Nanobody designs against a DUF3316 domain-containing protein

Target, from uncultured Psychromonas sp.: MRMTTIKTALIASTMAILSTQAFASNTTTHQATRVVPTADMTSKAAAYDLAFDKLAILKTASPTELNNDLGRVAVNYPNSVELNDGAYITVAEKMNANGNTVYTGLVNVSVTFDMAD

Starting nanobody, numbered sequentially like the target: EVQLVESGGGLVQPGGSLRLSCAASGRTFSRYAMGWYRQAPGKGRELVAGIRSDGDTLGYADSVKGRFTISRDNAKNTLYLQMNSLRPEDTAVYYCAFLPLFGSSSSGGSADYWGQGTLVTVSS

A model of the two together, with the target as the first chain:
Amino acid sequence: MRMTTIKTALIASTMAILSTQAFASNTTTHQATRVVPTADMTSKAAAYDLAFDKLAILKTASPTELNNDLGRVAVNYPNSVELNDGAYITVAEKMNANGNTVYTGLVNVSVTFDMAD
Amino acid sequence: EVQLVESGGGLVQPGGSLRLSCAASGRTFSRYAMGWYRQAPGKGRELVAGIRSDGDTLGYADSVKGRFTISRDNAKNTLYLQMNSLRPEDTAVYYCAFLPLFGSSSSGGSADYWGQGTLVTVSS
Repeated sequence: MRMTTIKTALIASTMAILSTQAFASNTTTHQATRVVPTADMTSKAAAYDLAFDKLAILKTASPTELNNDLGRVAVNYPNSVELNDGAYITVAEKMNANGNTVYTGLVNVSVTFDMAD
Repeated sequence: EVQLVESGGGLVQPGGSLRLSCAASGRTFSRYAMGWYRQAPGKGRELVAGIRSDGDTLGYADSVKGRFTISRDNAKNTLYLQMNSLRPEDTAVYYCAFLPLFGSSSSGGSADYWGQGTLVTVSS
């Protein structure tokens, strides 16, 4: 094969490889982090308790429920959403407009999901 | 879809009692913490009482402690609020809610899960 023909053959081989790899590697895996607040509570202990309940619900949610609850991180493959290890809870103390102290539980999670490329 | 139906409100004299009920559907009731909110005329909604999925209390607003009791029956998918020693300032529309559904990143999620409420009027 001459130099020009070799380039043409490599392009054809690359196109066949890309076709095969496109079917085999249509998706890529991504991660996202989310902070999901709970209802405000009048005590820090109650805010932690509610956030713990919310995290337990997220851990047992279906992939599509998890995706919806976390703001639809996965558009193309909502069933690919999985909750990663290492979730944690924090509590934000704030003063509302009436001057009352309230506590917001914050569920900190990360997820893995697939996207089309 | 989440549906919440409150009932048991009415007109009562000061010092009287009422028991509110909330029928909940669209999620597995026994897995969720629940709460009662109230909204007096011209005011925002406020949390009155919360209860864990297992029946332990999350707490009460200071204004109702010792007078109101939150409870649940997971077999009947029903939340209750026993209100005793009612005062005129307890006059409000009362709403139940799935507490863990608040604060979703979809901005209307918690607001989309309100029922019509049940009116409690405490007047002599």

All structures and changes in binding described here are computed, not measured.

1. Problem: Is the binder predicted to bind more strongly with glycine in place of Ser106, a CDR3 residue with no steady target contact? Solution: No, it appears comparable. The pose shifts, but glycine finds no steady contact either. The starting design remains the reference, the best design so far.

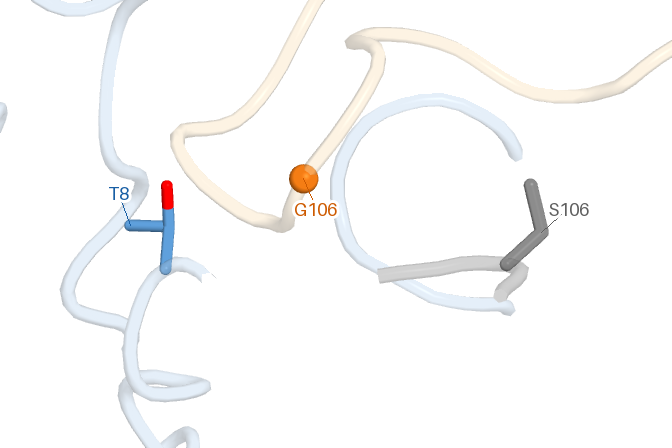
Glycine (orange) in place of Ser106 (gray), with the old binder overlaid on the new pose and target Thr8 in blue. Throughout, dashed lines are the polar contacts of just the one model drawn; some don't hold up in repeat predictions, and the text doesn't count them.

2. Problem: Would arginine in place of Tyr32, which rests against target Ile57 from CDR1, make the binder better? Solution: Probably not; it looks far worse, and no reliable pose emerges. A flexible, charged side chain is probably a poor substitute for a ring lying on isoleucine.

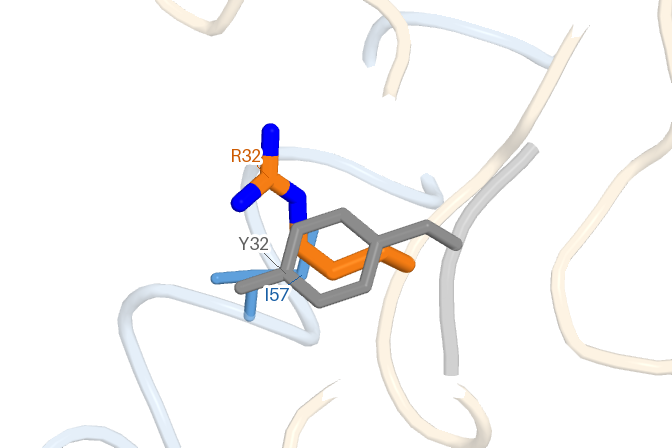
Arginine in place of Tyr32, with target Ile57.

3. Problem: State how valine in place of Met34, arginine in place of Asp56 and valine in place of Leu99 together alter the interaction. Only Leu99 has steady contacts, with target Ala39 and Leu50. Solution: The predicted interaction is greatly diminished, and the binder cannot be placed with confidence. Valine may be too short at 99, but any of the swaps could be responsible.

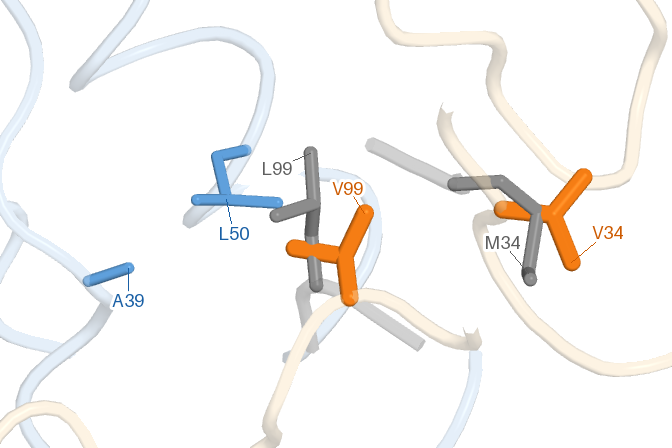
Valines in place of Leu99 and Met34, with target Ala39 and Leu50.

4. Problem: Is binding predicted to strengthen with glycine in place of Leu101, which only grazes target Lys54? Solution: Yes, it appears stronger, and this variant becomes the reference. In a shifted pose, the Gly101 backbone hydrogen-bonds to Lys54 and binder Arg52 settles against target Asp49. Binder Phe102 loses its own backbone bond to Lys54 and its contact with target Ala39. Removing a little-used side chain may let CDR3 seat more comfortably.

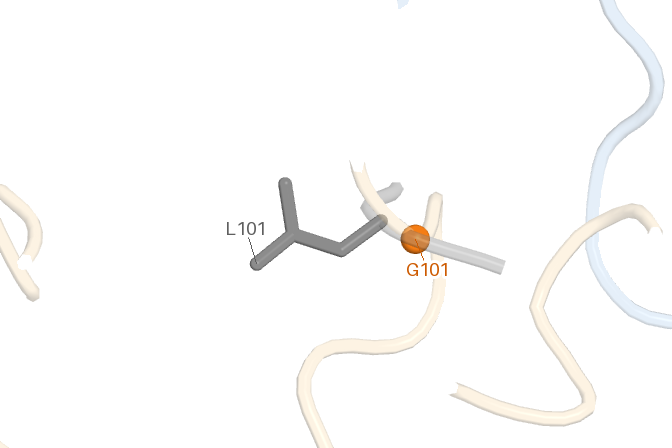
Glycine in place of Leu101, with no target residue near enough to draw.

5. Problem: Would tyrosine in place of Arg27, a CDR1 residue without a lasting target contact, improve the binder? Solution: Probably not; it looks worse. Tyrosine makes no lasting contact either, so the contacts do not explain the decline.

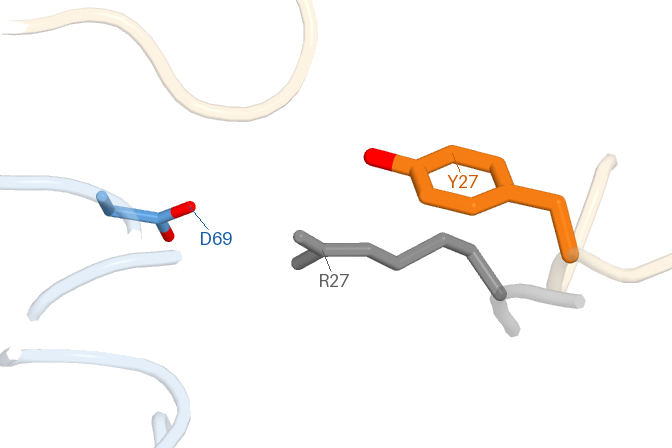
Tyrosine in place of Arg27, with target Asp69.

6. Problem: State the combined effect of tyrosine in place of Arg27, proline in place of Leu58 and arginine in place of Gly109. Binder Leu58 lies against target Ala46, Gly109 brushes target Pro37, Thr38 and Ala39, and Arg27 has no steady partner. Solution: The modelled interaction is much weaker, with no dependable pose. Tyr27 is already unfavorable alone; proline might also distort CDR2, or arginine crowd the target, but their effects cannot be separated.

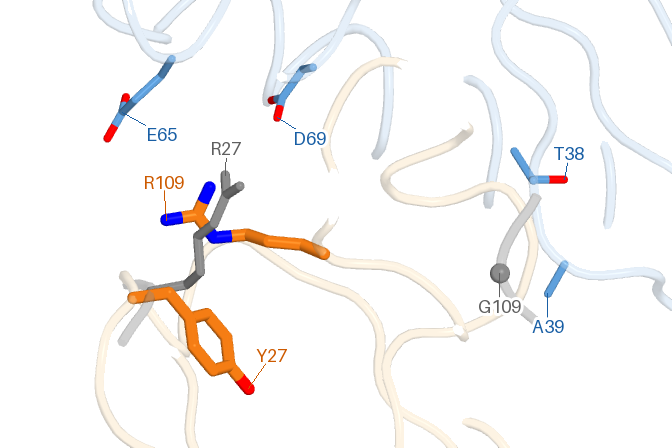
Arginine in place of Gly109 and tyrosine in place of Arg27, overlaid on the earlier pose, with target Thr38, Ala39, Glu65 and Asp69.

7. Problem: Is the current reference predicted to bind more strongly with glycine in place of Ser106, which now skims target Pro37? Solution: No, it appears comparable. Glycine has no steady contact, suggesting that the light touch on Pro37 contributes little.

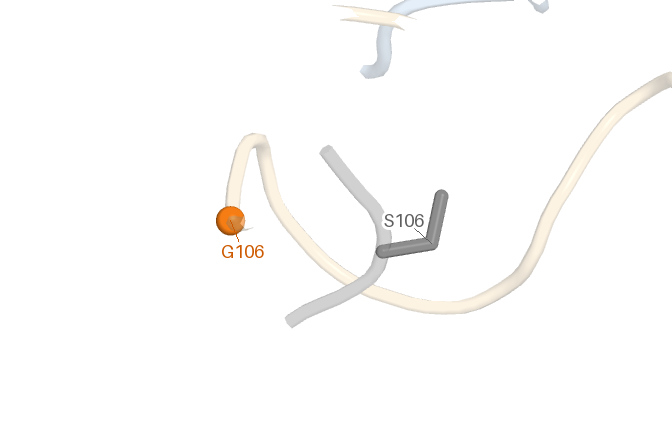
Glycine in place of Ser106, with the old binder overlaid on the new pose and no target residue near enough to draw.

8. Problem: Would arginine in place of Leu99, asparagine in place of Gly103 and valine in place of Ser107 make a better binder? Leu99 meets target Ala39 and Leu50, the Gly103 backbone hydrogen-bonds to target Asp69, and Ser107 grazes target Pro37. Solution: Probably not; it looks far worse and yields no trustworthy pose. A charge at the nonpolar Leu99 contact is a plausible cause, though no swap is tested alone.

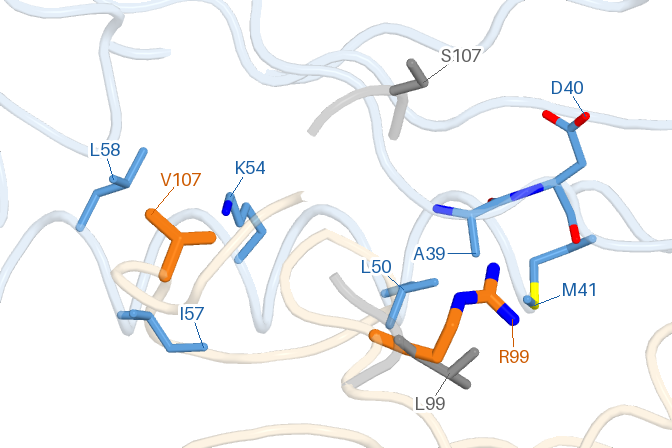
Arginine in place of Leu99 and valine in place of Ser107, overlaid on the earlier pose, with target residues including Ala39, Met41 and Leu50.

9. Problem: State how leucine in place of Pro100, aspartate in place of Phe102 and glycine in place of Ser106 alter the interaction. Pro100 sits against target Leu50 and Lys54, Phe102 lightly touches Lys54 and Asp69, and Ser106 skims Pro37. Solution: The predicted interaction is greatly enhanced, and all three swaps enter the reference. The pose shifts, and Leu100 keeps proline's partners while adding target Asp53. Asp102 stays as marginal as phenylalanine, and Gly106 brushes target Asn68 and Asp69. Leucine's reach along the target helix may help, but this round alone cannot assign credit.

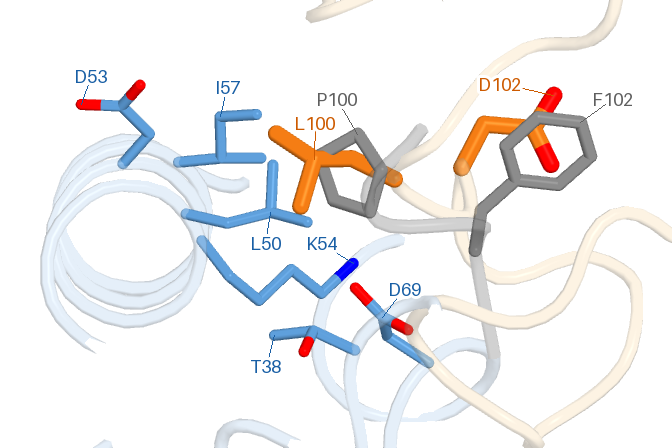
Leucine in place of Pro100 and aspartate in place of Phe102, with target Thr38, Leu50, Asp53, Lys54, Ile57 and Asp69.

10. Problem: Is stronger binding predicted with lysine in place of Gly108, whose backbone hydrogen-bonds to target Lys54? Solution: No, it appears comparable, and the reference keeps glycine. Lys108 holds no steady contact, so that hydrogen bond seems dispensable.

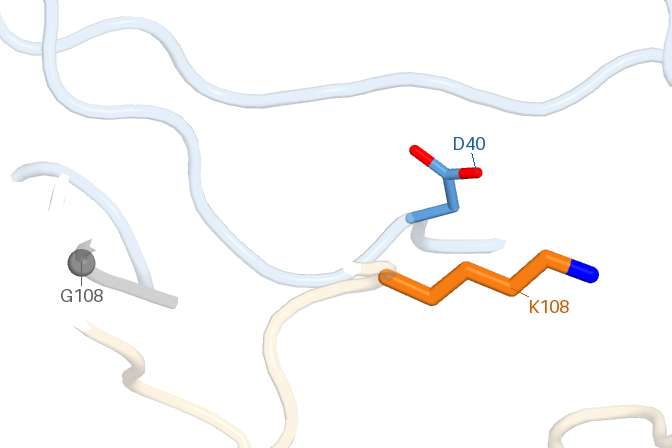
Lysine in place of Gly108, with the old binder overlaid on the new pose and target Asp40.

11. Problem: Would proline in place of Leu100, which lies against target Leu50, Asp53 and Lys54, improve the binder? Solution: Probably not; it looks far worse. In a shifted pose, proline touches target Thr38, Leu50 and Lys54 but misses Asp53. Binder Leu47 also leaves target Met41, and Gly101 loses its bond to Lys54. This reversal isolates Leu100 as important, probably because its reach and freer backbone help seat the whole loop.

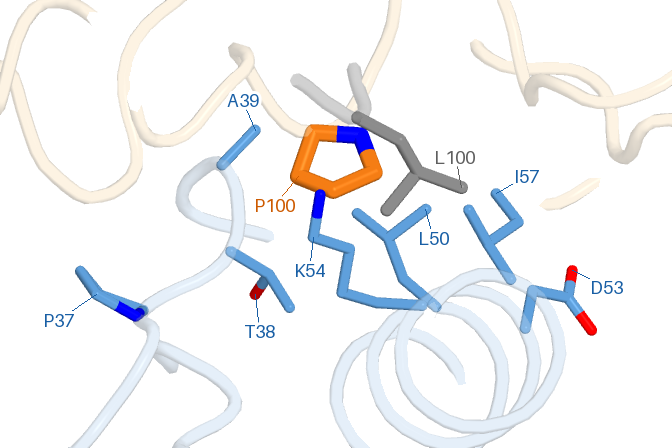
Proline in place of Leu100, with target residues including Thr38, Leu50, Asp53 and Lys54.

12. Problem: State the effect of tyrosine in place of Arg52, the CDR2 residue that rests on target Asp49 and forms salt bridges with Asp49 and Asp53. Solution: The computed interaction is sharply diminished, leaving no credible pose. Neutral tyrosine cannot form salt bridges, which suggests that this acidic pair needs a positive partner.

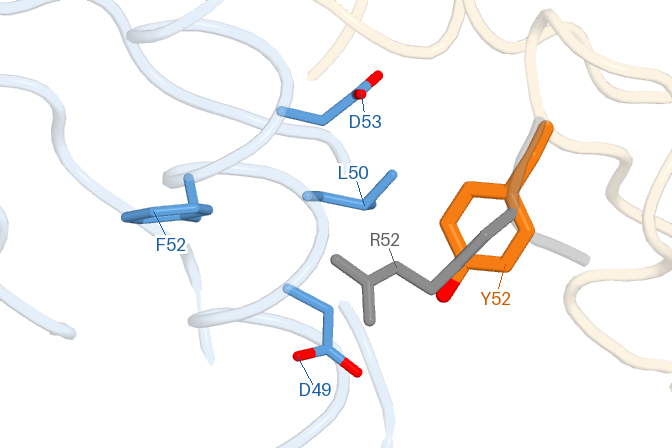
Tyrosine in place of Arg52, with target Asp49, Leu50, Phe52 and Asp53.

13. Problem: Is the binder predicted to bind more strongly with proline in place of Ser110, which just reaches target Pro37, Thr38 and Ala39? Solution: Yes, it appears to, and Pro110 joins the reference. Its ring presses against Thr38 and Ala39, and binder Leu100 gains contact with Thr38. Proline likely adds nonpolar surface while stiffening CDR3 beside this target loop.

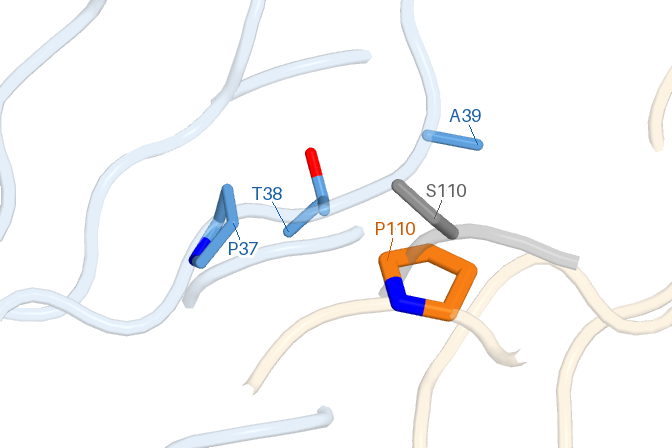
Proline in place of Ser110, with target Pro37, Thr38 and Ala39.

14. Problem: Would aspartate in place of Tyr32, which still leans on target Ile57, make the binder better? Solution: Probably not; it looks worse. Aspartate makes no steady contact, and binder Leu100 loses target Thr38 and Asp53. With either charge faring poorly here, the ring's nonpolar face is probably what matters.

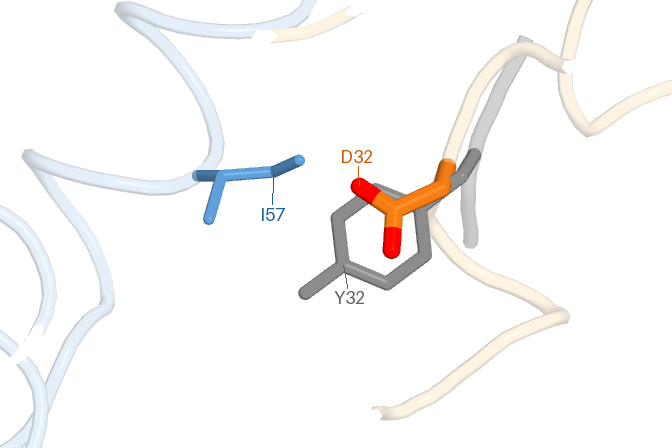
Aspartate in place of Tyr32, with target Ile57.

15. Problem: State how leucine in place of Gly103, now only brushing target Asn68 and Asp69, alters the interaction. Solution: It leaves the predicted interaction essentially unaltered, so glycine stays. Leucine contacts target Ile57, Ala61, Glu65 and Asp69, and binder Arg31 gains a salt bridge with Glu65. The contacts do not explain why these additions bring no benefit.

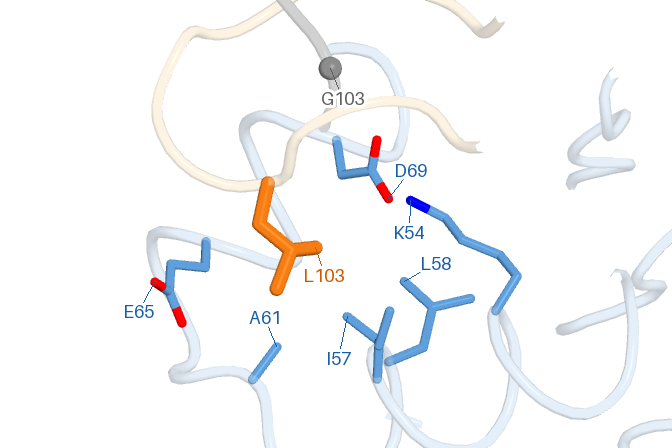
Leucine in place of Gly103, with the old binder overlaid on the new pose and target residues including Ile57, Ala61, Glu65 and Asp69.

The best design comes from round 13 and carries Leu100, Gly101, Asp102, Gly106 and Pro110. It is predicted to bind far better than the start, with a confidently modelled interface.

Final nanobody: EVQLVESGGGLVQPGGSLRLSCAASGRTFSRYAMGWYRQAPGKGRELVAGIRSDGDTLGYADSVKGRFTISRDNAKNTLYLQMNSLRPEDTAVYYCAFLLGDGSSGSGGPADYWGQGTLVTVSS

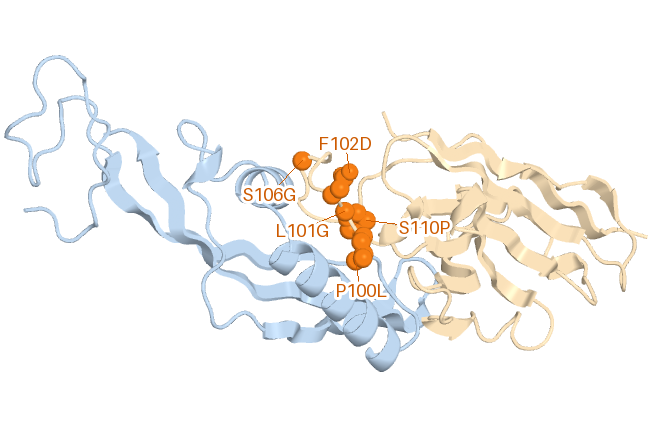
The final complex, with the target pale blue, the binder pale orange and side chains that differ from the start as orange spheres.

The predictions favor a binder that covers the target helix from Ala46 to Ile57 and the loop from Thr38 to Met41. On the helix, they favor arginine at binder position 52 for Asp49 and Asp53, tyrosine at 32 for Ile57, and glycine at 101 offering its backbone to Lys54. Leucine at 100 spans both regions, touching Thr38, Leu50, Asp53 and Lys54, while proline at 110 fits against Thr38 and Ala39.

Binder Leu99 contacts target Ala39, Met41 and Leu50 and forms a backbone-to-backbone hydrogen bond with Ala39. Binder Leu47 and Leu58 cover Met41, with Leu58 also reaching Ala46. These nonpolar residues look worth keeping, though none is swapped alone.

The predictions argue against a charge at 32, tyrosine at 27 or 52, and proline at 100. The single swaps tried at 103, 106 and 108 make little predicted difference, even where they add contacts.